# Fitting a nanobody to ribosome-binding factor A

This site on ribosome-binding factor A, from the Parcubacteria group, posed a problem of mixed chemistry. A binder had to accommodate opposite charges lying close together on a helix, nonpolar side chains nearby, and strands offering hydroxyl and backbone groups for hydrogen bonds.

Target sequence: MSFRIKQINEQLRNDLAMLISEVAPFKDGLITITNVKTSPDLKNAKIYISVIPENHTGSALKVLRKNIKLLTSELRQKVHMKYIPRLSFHMDEKIKYMNEIDDVLRKIEKEDGRDNEENPSQDKKNG

Starting nanobody: QVQLVESGGGLVQAGGSLRLSCAASGFTLSIYNVHWYRQAPGKEREWVAAIGFSSGGTHYADSVKGRFTISRDNAKNTVYLQMNSLKPEDTAVYYCNVPELSVDTGLTDYWGQGTQVTVSA

Predicted starting complex, target first:
């Protein structure tokens, strides 16, 4: 991931978290942005969320998607970036299976094998 | 450098109380949602409670509702989990987590070491 994309992802997450609480609040739960993935051409950004309680995720996505134009407009006014990628909101199913998706990333062969890294210790039966 | 440190765990008898702390350094907790998770041996990690920033409120898993209270002390850059009426089923390692901090990688392997809570019958 390039340094530019990392900066864009961090900026988007920070500003969107604040804007959601301000202009598109969700009363039936807590929305947390868990990942932001901006395409290499910088034209698109996927915003991944988790919702507590989880069974309100559909409602939360509907609220965010209905307000996406407002959120984009407010983001453009607040952000110091010249160009704002097109946003889309997605459920982060990785929260439920984080070890598995994270395992794929860790198994980018370099730490495949096994050790490592974190205390993650895998999915870790026992760690 | 960004860091979250859990503390306050220990051994307590059933019916007792403990207060866990999640202290942040390198960033300001008051503008983030903060979650507590726990993991007992041989079980999957489960969500326990969360506190939203601004007016996001407090949220609890059904298994702890009424017994646990999450709170925030912005002056100390710390979030607390007050655990009352503890049961042996609450025995676990407790972790605090700020998922929004790991945005550019999507990884959640920054769970730290957590703090052990053991509730004896």
């Amino acid at each position: 991931m390039s340094f530019r994309i990392k900066q864009i992802n961090e900026q988007l997450r920070n500003d969107l978290a604040m804007l959601i609480s301000e202009v598109a609040p969700f009363k039936d739960g807590l929305i947390t942005i868990t990942n932001v993935k901006t395409s290499p051409d910088l034209k698109n950004a996927k915003i991944y969320i988790s919702v507590i309680p989880e069974n309100h995720t559909g409602s939360a996505l509907k609220v965010l998607r209905k307000n996406i134009k407002l959120l984009t407009s407010e983001l453009r006014q607040k952000v110091h970036m010249k160009y704002i990628p097109r946003l889309s909101f997605h459920m982060d199913e990785k929260i439920k299976y984080m070890n598995e998706i994270d395992d794929v990333l860790r198994k980018i062969e370099k730490e495949d094998g096994r050790d490592n890294e974190e205390n993650p210790s895998q999915d870790k039966k026992n760690g | 450098q960004v860091q979250l440190v859990e503390s306050g765990g220990g051994l307590v008898q059933a019916g007792g109380s403990l207060r866990l702390s999640c202290a942040a350094s390198g960033f300001t907790l008051s503008i983030y949602n903060v979650h507590w998770y726990r993991q007992a041996p041989g079980k999957e990690r489960e969500w326990v409670a969360a506190i939203g920033f601004s007016s996001g409120g407090t949220h609890y898993a059904d298994s702890v509702k009424g017994r646990f209270t999450i709170s925030r002390d912005n002056a100390k850059n710390t979030v607390y989990l007050q655990m009352n009426s503890l049961k042996p089923e609450d025995t676990a390692v407790y972790y605090c987590n700020v998922p929004e901090l790991s945005v550019d990688t999507g990884l959640t392997d920054y769970w730290g070491q957590g703090t052990q809570v053991t509730v004896s019958a």

All structures and binding outcomes here came from computation, not measurement. Residues are numbered sequentially along each chain, without an antibody numbering scheme.

Initially, the nanobody's first binding loop, CDR1, touched target Arg13 and the strand around Thr32. CDR2 lay against target Ala17, Met18, Gly29 and Leu30, while CDR3 spanned helix and strand. Each candidate was built on, and compared with, the best design so far, called the working design.

## The charged helix and neighboring strands

The first candidate changed CDR3 aspartate 104 to arginine. The aspartate had sat near another negative charge, target Glu10. With the swap, the nanobody ended up a stronger predicted binder. Its pose shifted, Arg104 formed a salt bridge with Glu10, and the backbone of binder Ile31 gained a hydrogen bond to target Arg13. Turning repulsion into attraction probably helped, and this became the working design.

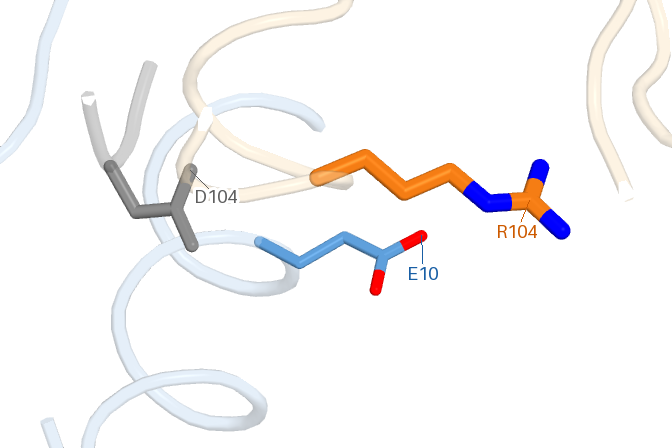
Aspartate 104 (gray) to arginine (orange) beside target Glu10 (blue), with the old binder laid onto the new pose. Only one of the repeated predictions is pictured each time, with dashes for its possible hydrogen bonds; the description keeps to bonds found in a majority of the models.

Next came histidine 35 to asparagine in CDR1, where the histidine had only grazed target Leu30, Thr32 and Ile52. Introducing it was predicted to lower binding sharply. No reliable pose emerged, and such light contacts did not readily explain so large a loss.

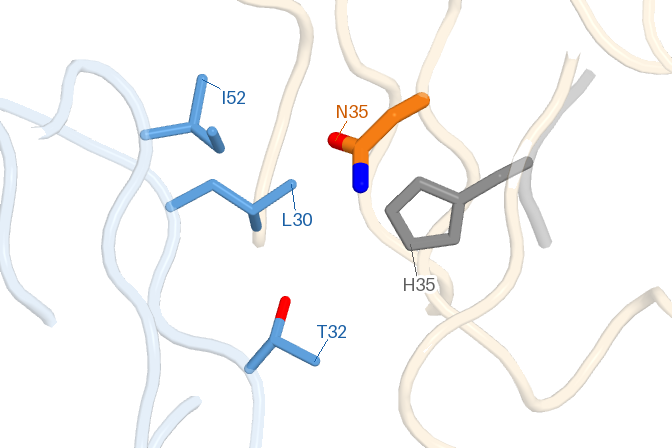
Histidine 35 to asparagine, with target Leu30, Thr32 and Ile52.

Tyrosine 32 to alanine was paired with valine 103 to glutamine. The CDR1 tyrosine had rested against target Arg13, and the CDR3 valine against Asn9, Arg13, Asn35 and Val36. When both entered the working design, predicted binding declined steeply. The binder could not be placed confidently, and lost packing at either position might have been responsible.

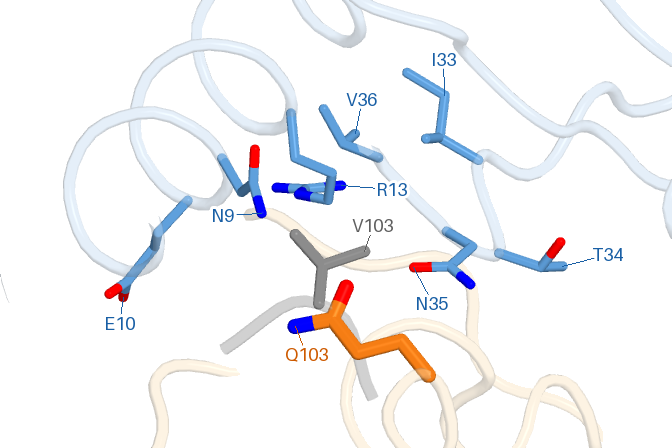
Valine 103 to glutamine, overlaid on the earlier pose near target Asn9, Arg13, Asn35 and Val36.

Another candidate combined valine 103 to phenylalanine, at that same patch, with arginine 104 to aspartate, at the bridge to target Glu10. The binder carrying both fell far short of the working design in modelled binding and had no dependable pose. Renewed repulsion and an oversized ring were plausible causes that could not be separated.

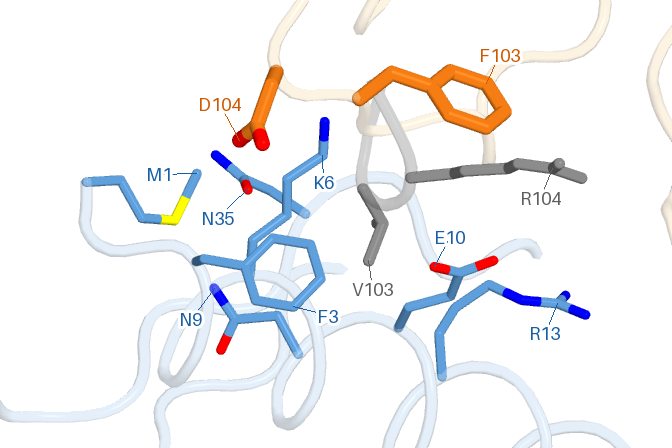
Valine 103 to phenylalanine and arginine 104 to aspartate, overlaid on the earlier pose near target Asn9, Glu10 and Arg13.

Tyrosine 32 to histidine came with isoleucine 51 to leucine. The tyrosine had leaned on target Arg13, while the CDR2 isoleucine had brushed Leu30. Predicted affinity went down greatly. With two substitutions and no trustworthy pose, neither could be singled out.

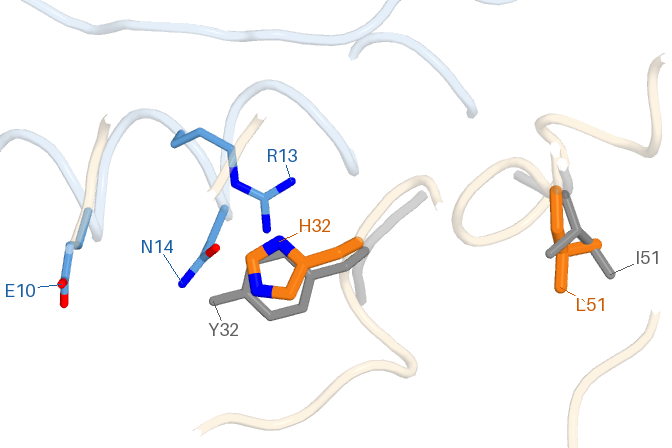
Tyrosine 32 to histidine and isoleucine 51 to leucine, with target Glu10, Arg13 and Asn14.

Glycine 106 to methionine altered a CDR3 position with no consistent target contact. The substitution greatly weakened the computed interaction. The pose shifted, yet methionine found no lasting partner either, so direct contacts offered no explanation. The loop may have needed a backbone shape that glycine adopts more easily.

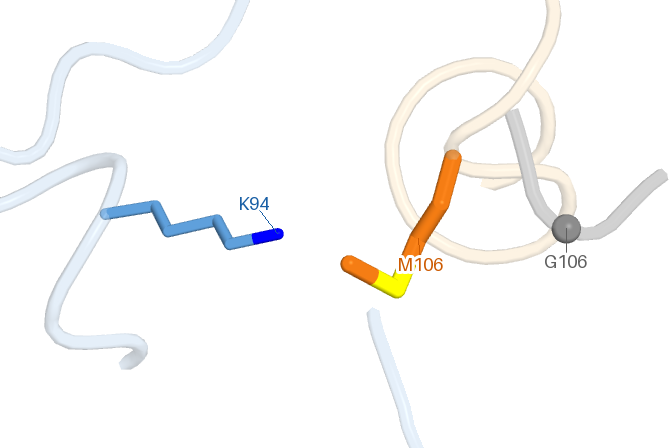
Glycine 106 to methionine and target Lys94, with the old binder laid onto the new pose.

Tyrosine 32 to serine changed only the residue lying against target Arg13. With serine swapped in, the nanobody ended up a much weaker predicted binder, without a credible pose. This suggested that tyrosine's broad ring gave the arginine a packing surface that a small hydroxyl side chain could not supply.

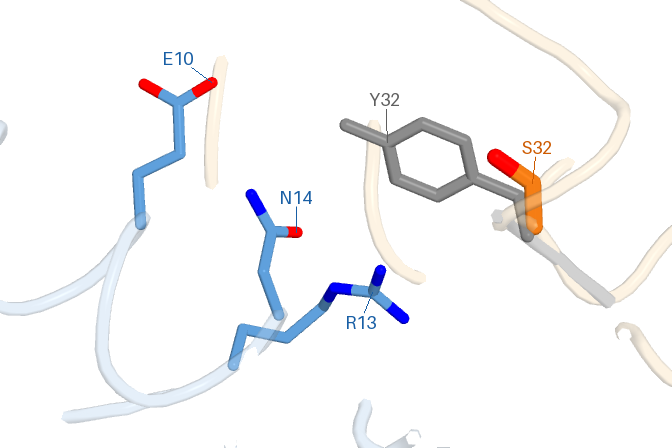
Tyrosine 32 to serine, overlaid on the earlier pose near target Glu10, Arg13 and Asn14.

## The loops around target Arg13

Isoleucine 31 to leucine was combined with glutamate 100 to glycine. The isoleucine's backbone had hydrogen-bonded to target Arg13. The CDR3 glutamate had formed a salt bridge with that arginine and pressed against target Thr32 and Ile33. Introducing the pair was predicted to raise binding greatly, and both were carried forward.

In the shifted pose, both new residues made only faint contact. Binder Ser102 traded a hydrogen bond to the backbone of target Thr34 for one to Glu10, binder Leu107 also reached Glu10, and binder Val103 left target Asn9 and Arg13. Glycine may have let CDR3 settle into a fit worth more than the salt bridge, although this candidate alone could not divide the credit.

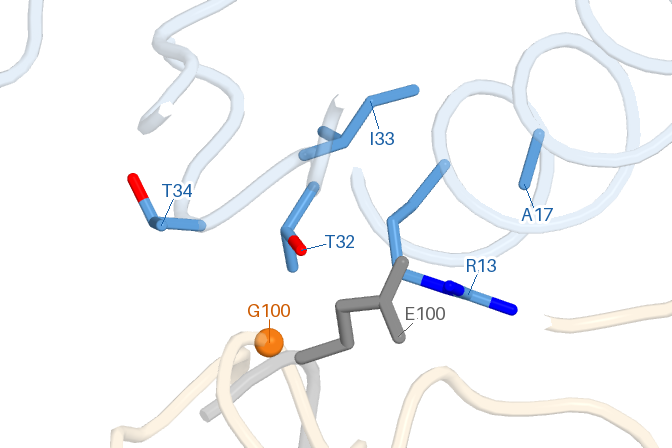
Glutamate 100 to glycine, with target Arg13, Thr32, Ile33 and Thr34.

Serine 54 to tyrosine accompanied leucine 107 to arginine. The CDR2 serine had skimmed target Ser21, while the CDR3 leucine had nestled against Glu10, Arg13, Asn35 and Val36. When these entered the working design, predicted binding declined sharply. The pose moved, and Tyr54 met target Met18, but Arg107 held no steady contact and binder Ser102 lost target Glu10. Replacing a well-packed leucine with a positive charge near Arg13 was a plausible cause, though it was not tested alone.

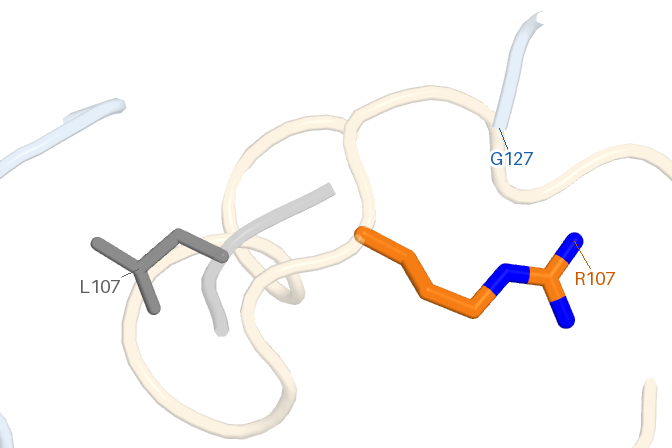
Leucine 107 to arginine and target Gly127, with the old binder laid onto the new pose.

## CDR2 and the helix around target Met18

Phenylalanine 53 to isoleucine replaced a ring that had covered target Ala17 and Met18. The binder carrying it outperformed the working design in predicted binding and took its place. Ile53 kept both contacts, and its backbone hydrogen-bonded to target Ser21, as did binder Ser55, although binder Leu107 lost target Glu10. The smaller hydrophobic side chain probably let the loop approach the helix more closely.

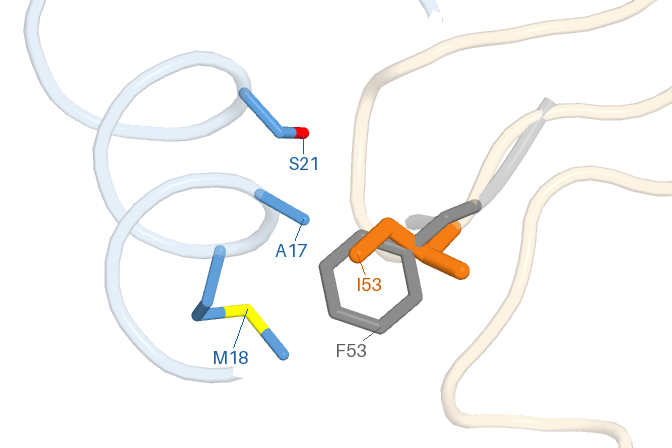
Phenylalanine 53 to isoleucine, with target Ala17, Met18 and Ser21.

Serine 54 to arginine changed a residue in light contact with target Met18, Ser21 and Glu22. Predicted affinity stayed about the same, so serine was retained. Arg54 lay against Met18 and Ser21 and formed a salt bridge with Glu22, but binder Ile53 and Ser55 lost hydrogen bonds to Ser21. The gains and losses apparently cancelled.

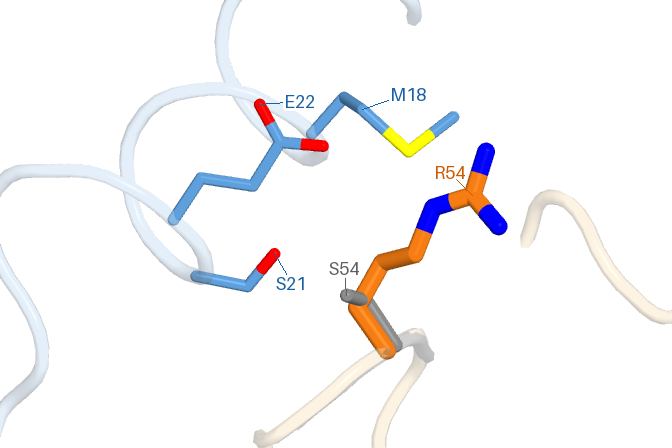
Serine 54 to arginine, with target Met18, Ser21 and Glu22.

Serine 54 to lysine put a different positive side chain at the same lightly engaged position. It left the computed interaction about as strong as before and was not kept. Lys54 touched target Met18, and the same bonds to Ser21 disappeared, again suggesting an even trade.

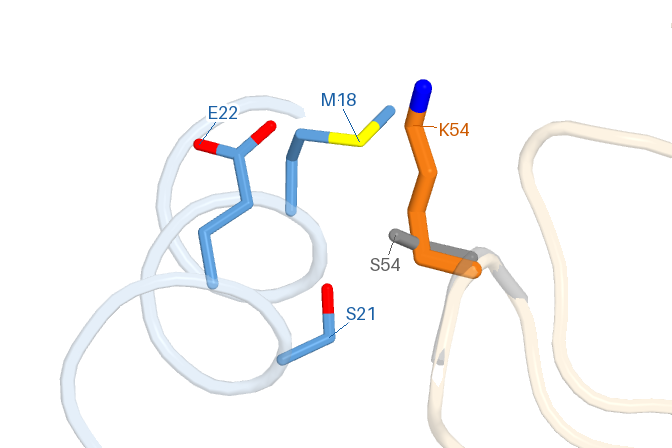
Serine 54 to lysine, with target Met18, Ser21 and Glu22.

## Across the helix and strand contacts

Tyrosine 32 to aspartate placed a negative charge where the ring had met target Arg13. After this swap, the nanobody was a far weaker predicted binder. Asp32 formed a salt bridge with Arg13, and the backbone of binder Gly100 bonded to it too. However, hydrogen bonds were lost from binder His35 to target Thr32 and from the CDR2 backbone to target Ser21. Charge pairing apparently could not replace tyrosine's packing, an inference consistent with every substitution tried there.

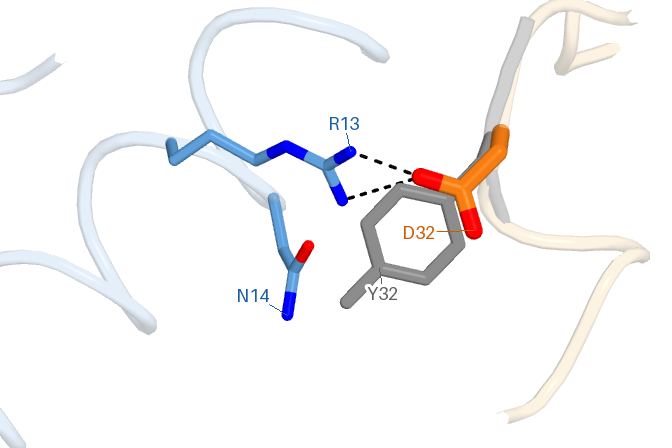
Tyrosine 32 to aspartate, with target Arg13 and Asn14.

Leucine 31 to tryptophan was paired with glycine 52 to proline. The leucine's backbone had bonded to target Arg13, and the glycine had grazed Leu30. Introducing both was predicted to lower binding. Those contacts survived a shift in pose, and binder Pro99 and Leu107 gained packing, but Ile53 and Ser55 lost hydrogen bonds to target Ser21. Proline may have constrained CDR2, though tryptophan could also have contributed.

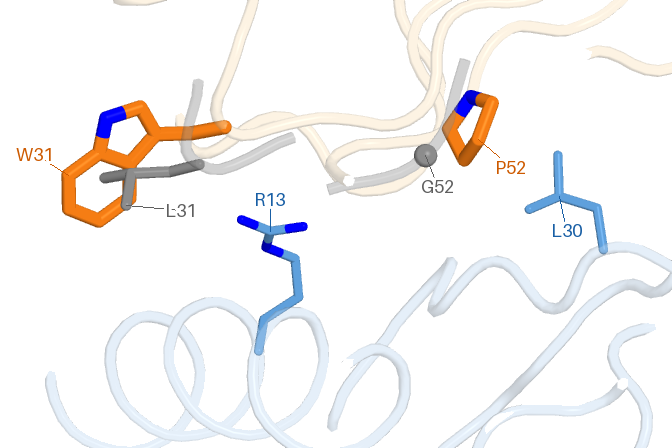
Leucine 31 to tryptophan and glycine 52 to proline, with target Arg13 and Leu30.

Serine 55 to arginine came with glycine 100 to histidine. The serine had hydrogen-bonded to target Ser21, while the glycine had scarcely reached Arg13, Ile33 and Thr34. When both entered the working design, modelled binding declined steeply. Arg55 engaged target Glu22 and His100 lay against Thr32 and Thr34, but binder His35 and Pro99 lost contacts with Thr32, and Ile53 lost its bond to Ser21. Either crowding at the strand or disruption of CDR2 could have been responsible.

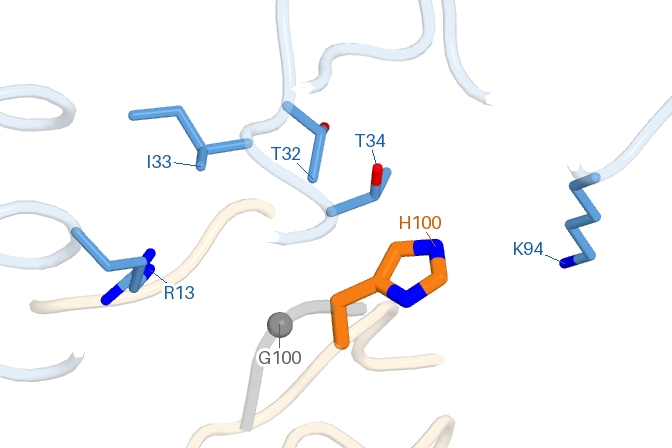
Glycine 100 to histidine, with target Arg13, Thr32, Ile33 and Thr34.

Glycine 100 to glutamate restored the starting residue where glycine had lightly met target Arg13, Ile33 and Thr34. This candidate fell far below the working design in predicted binding and yielded no reliable pose. As a single substitution, it isolated the value of glycine in this design, probably a matter of space or backbone freedom.

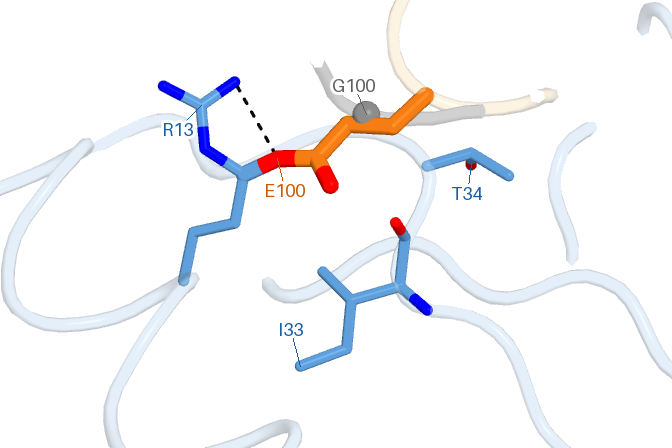
Glycine 100 to glutamate, with target Arg13, Ile33 and Thr34.

## The whole interface

The best design carried isoleucine 31 to leucine, phenylalanine 53 to isoleucine, glutamate 100 to glycine and aspartate 104 to arginine. It had a confidently modelled interface and was predicted to bind far better than the starting nanobody.

Final sequence: QVQLVESGGGLVQAGGSLRLSCAASGFTLSLYNVHWYRQAPGKEREWVAAIGISSGGTHYADSVKGRFTISRDNAKNTVYLQMNSLKPEDTAVYYCNVPGLSVRTGLTDYWGQGTQVTVSA

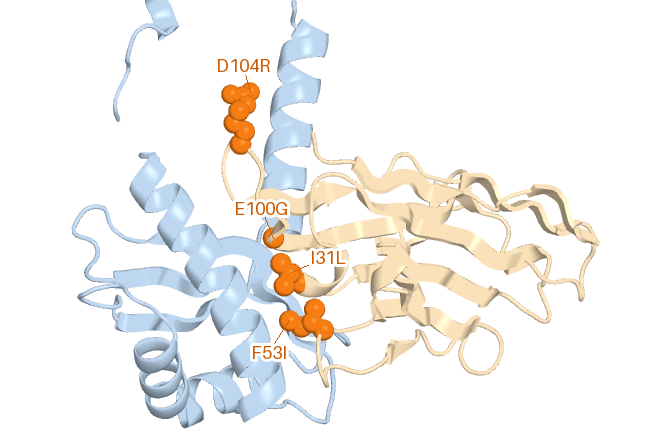
The final complex, with the target pale blue, the binder pale orange and the side chains that differ from the start as orange spheres.

Along the charged helix, the predictions favored a binder with tyrosine at 32 and leucine at 107 packed against target Arg13, and Ser102 hydrogen-bonded to target Glu10. They preferred arginine to aspartate at 104, although its final contact was a backbone hydrogen bond to target Lys6. They also favored small, flexible glycines at 100 and 106. Leucine's own contribution at 31 remained unknown.

In CDR2, the predictions favored a compact hydrophobic residue at 53 against target Ala17 and Met18, with Ser55 bonding to target Ser21, while position 54 tolerated positive side chains without benefit. At the strands, the favored design kept binder Asn33, His35 and Pro99 on target Thr32, His59 on target Leu30, and Trp47 on target Ile52.

The predictions argued against shrinking binder Tyr32 or His35, adding bulk at 100 or 106, and placing acids at 32 or 100 merely to pair with target Arg13. At this site, a salt bridge appeared useful only when the surrounding loops could still fit well.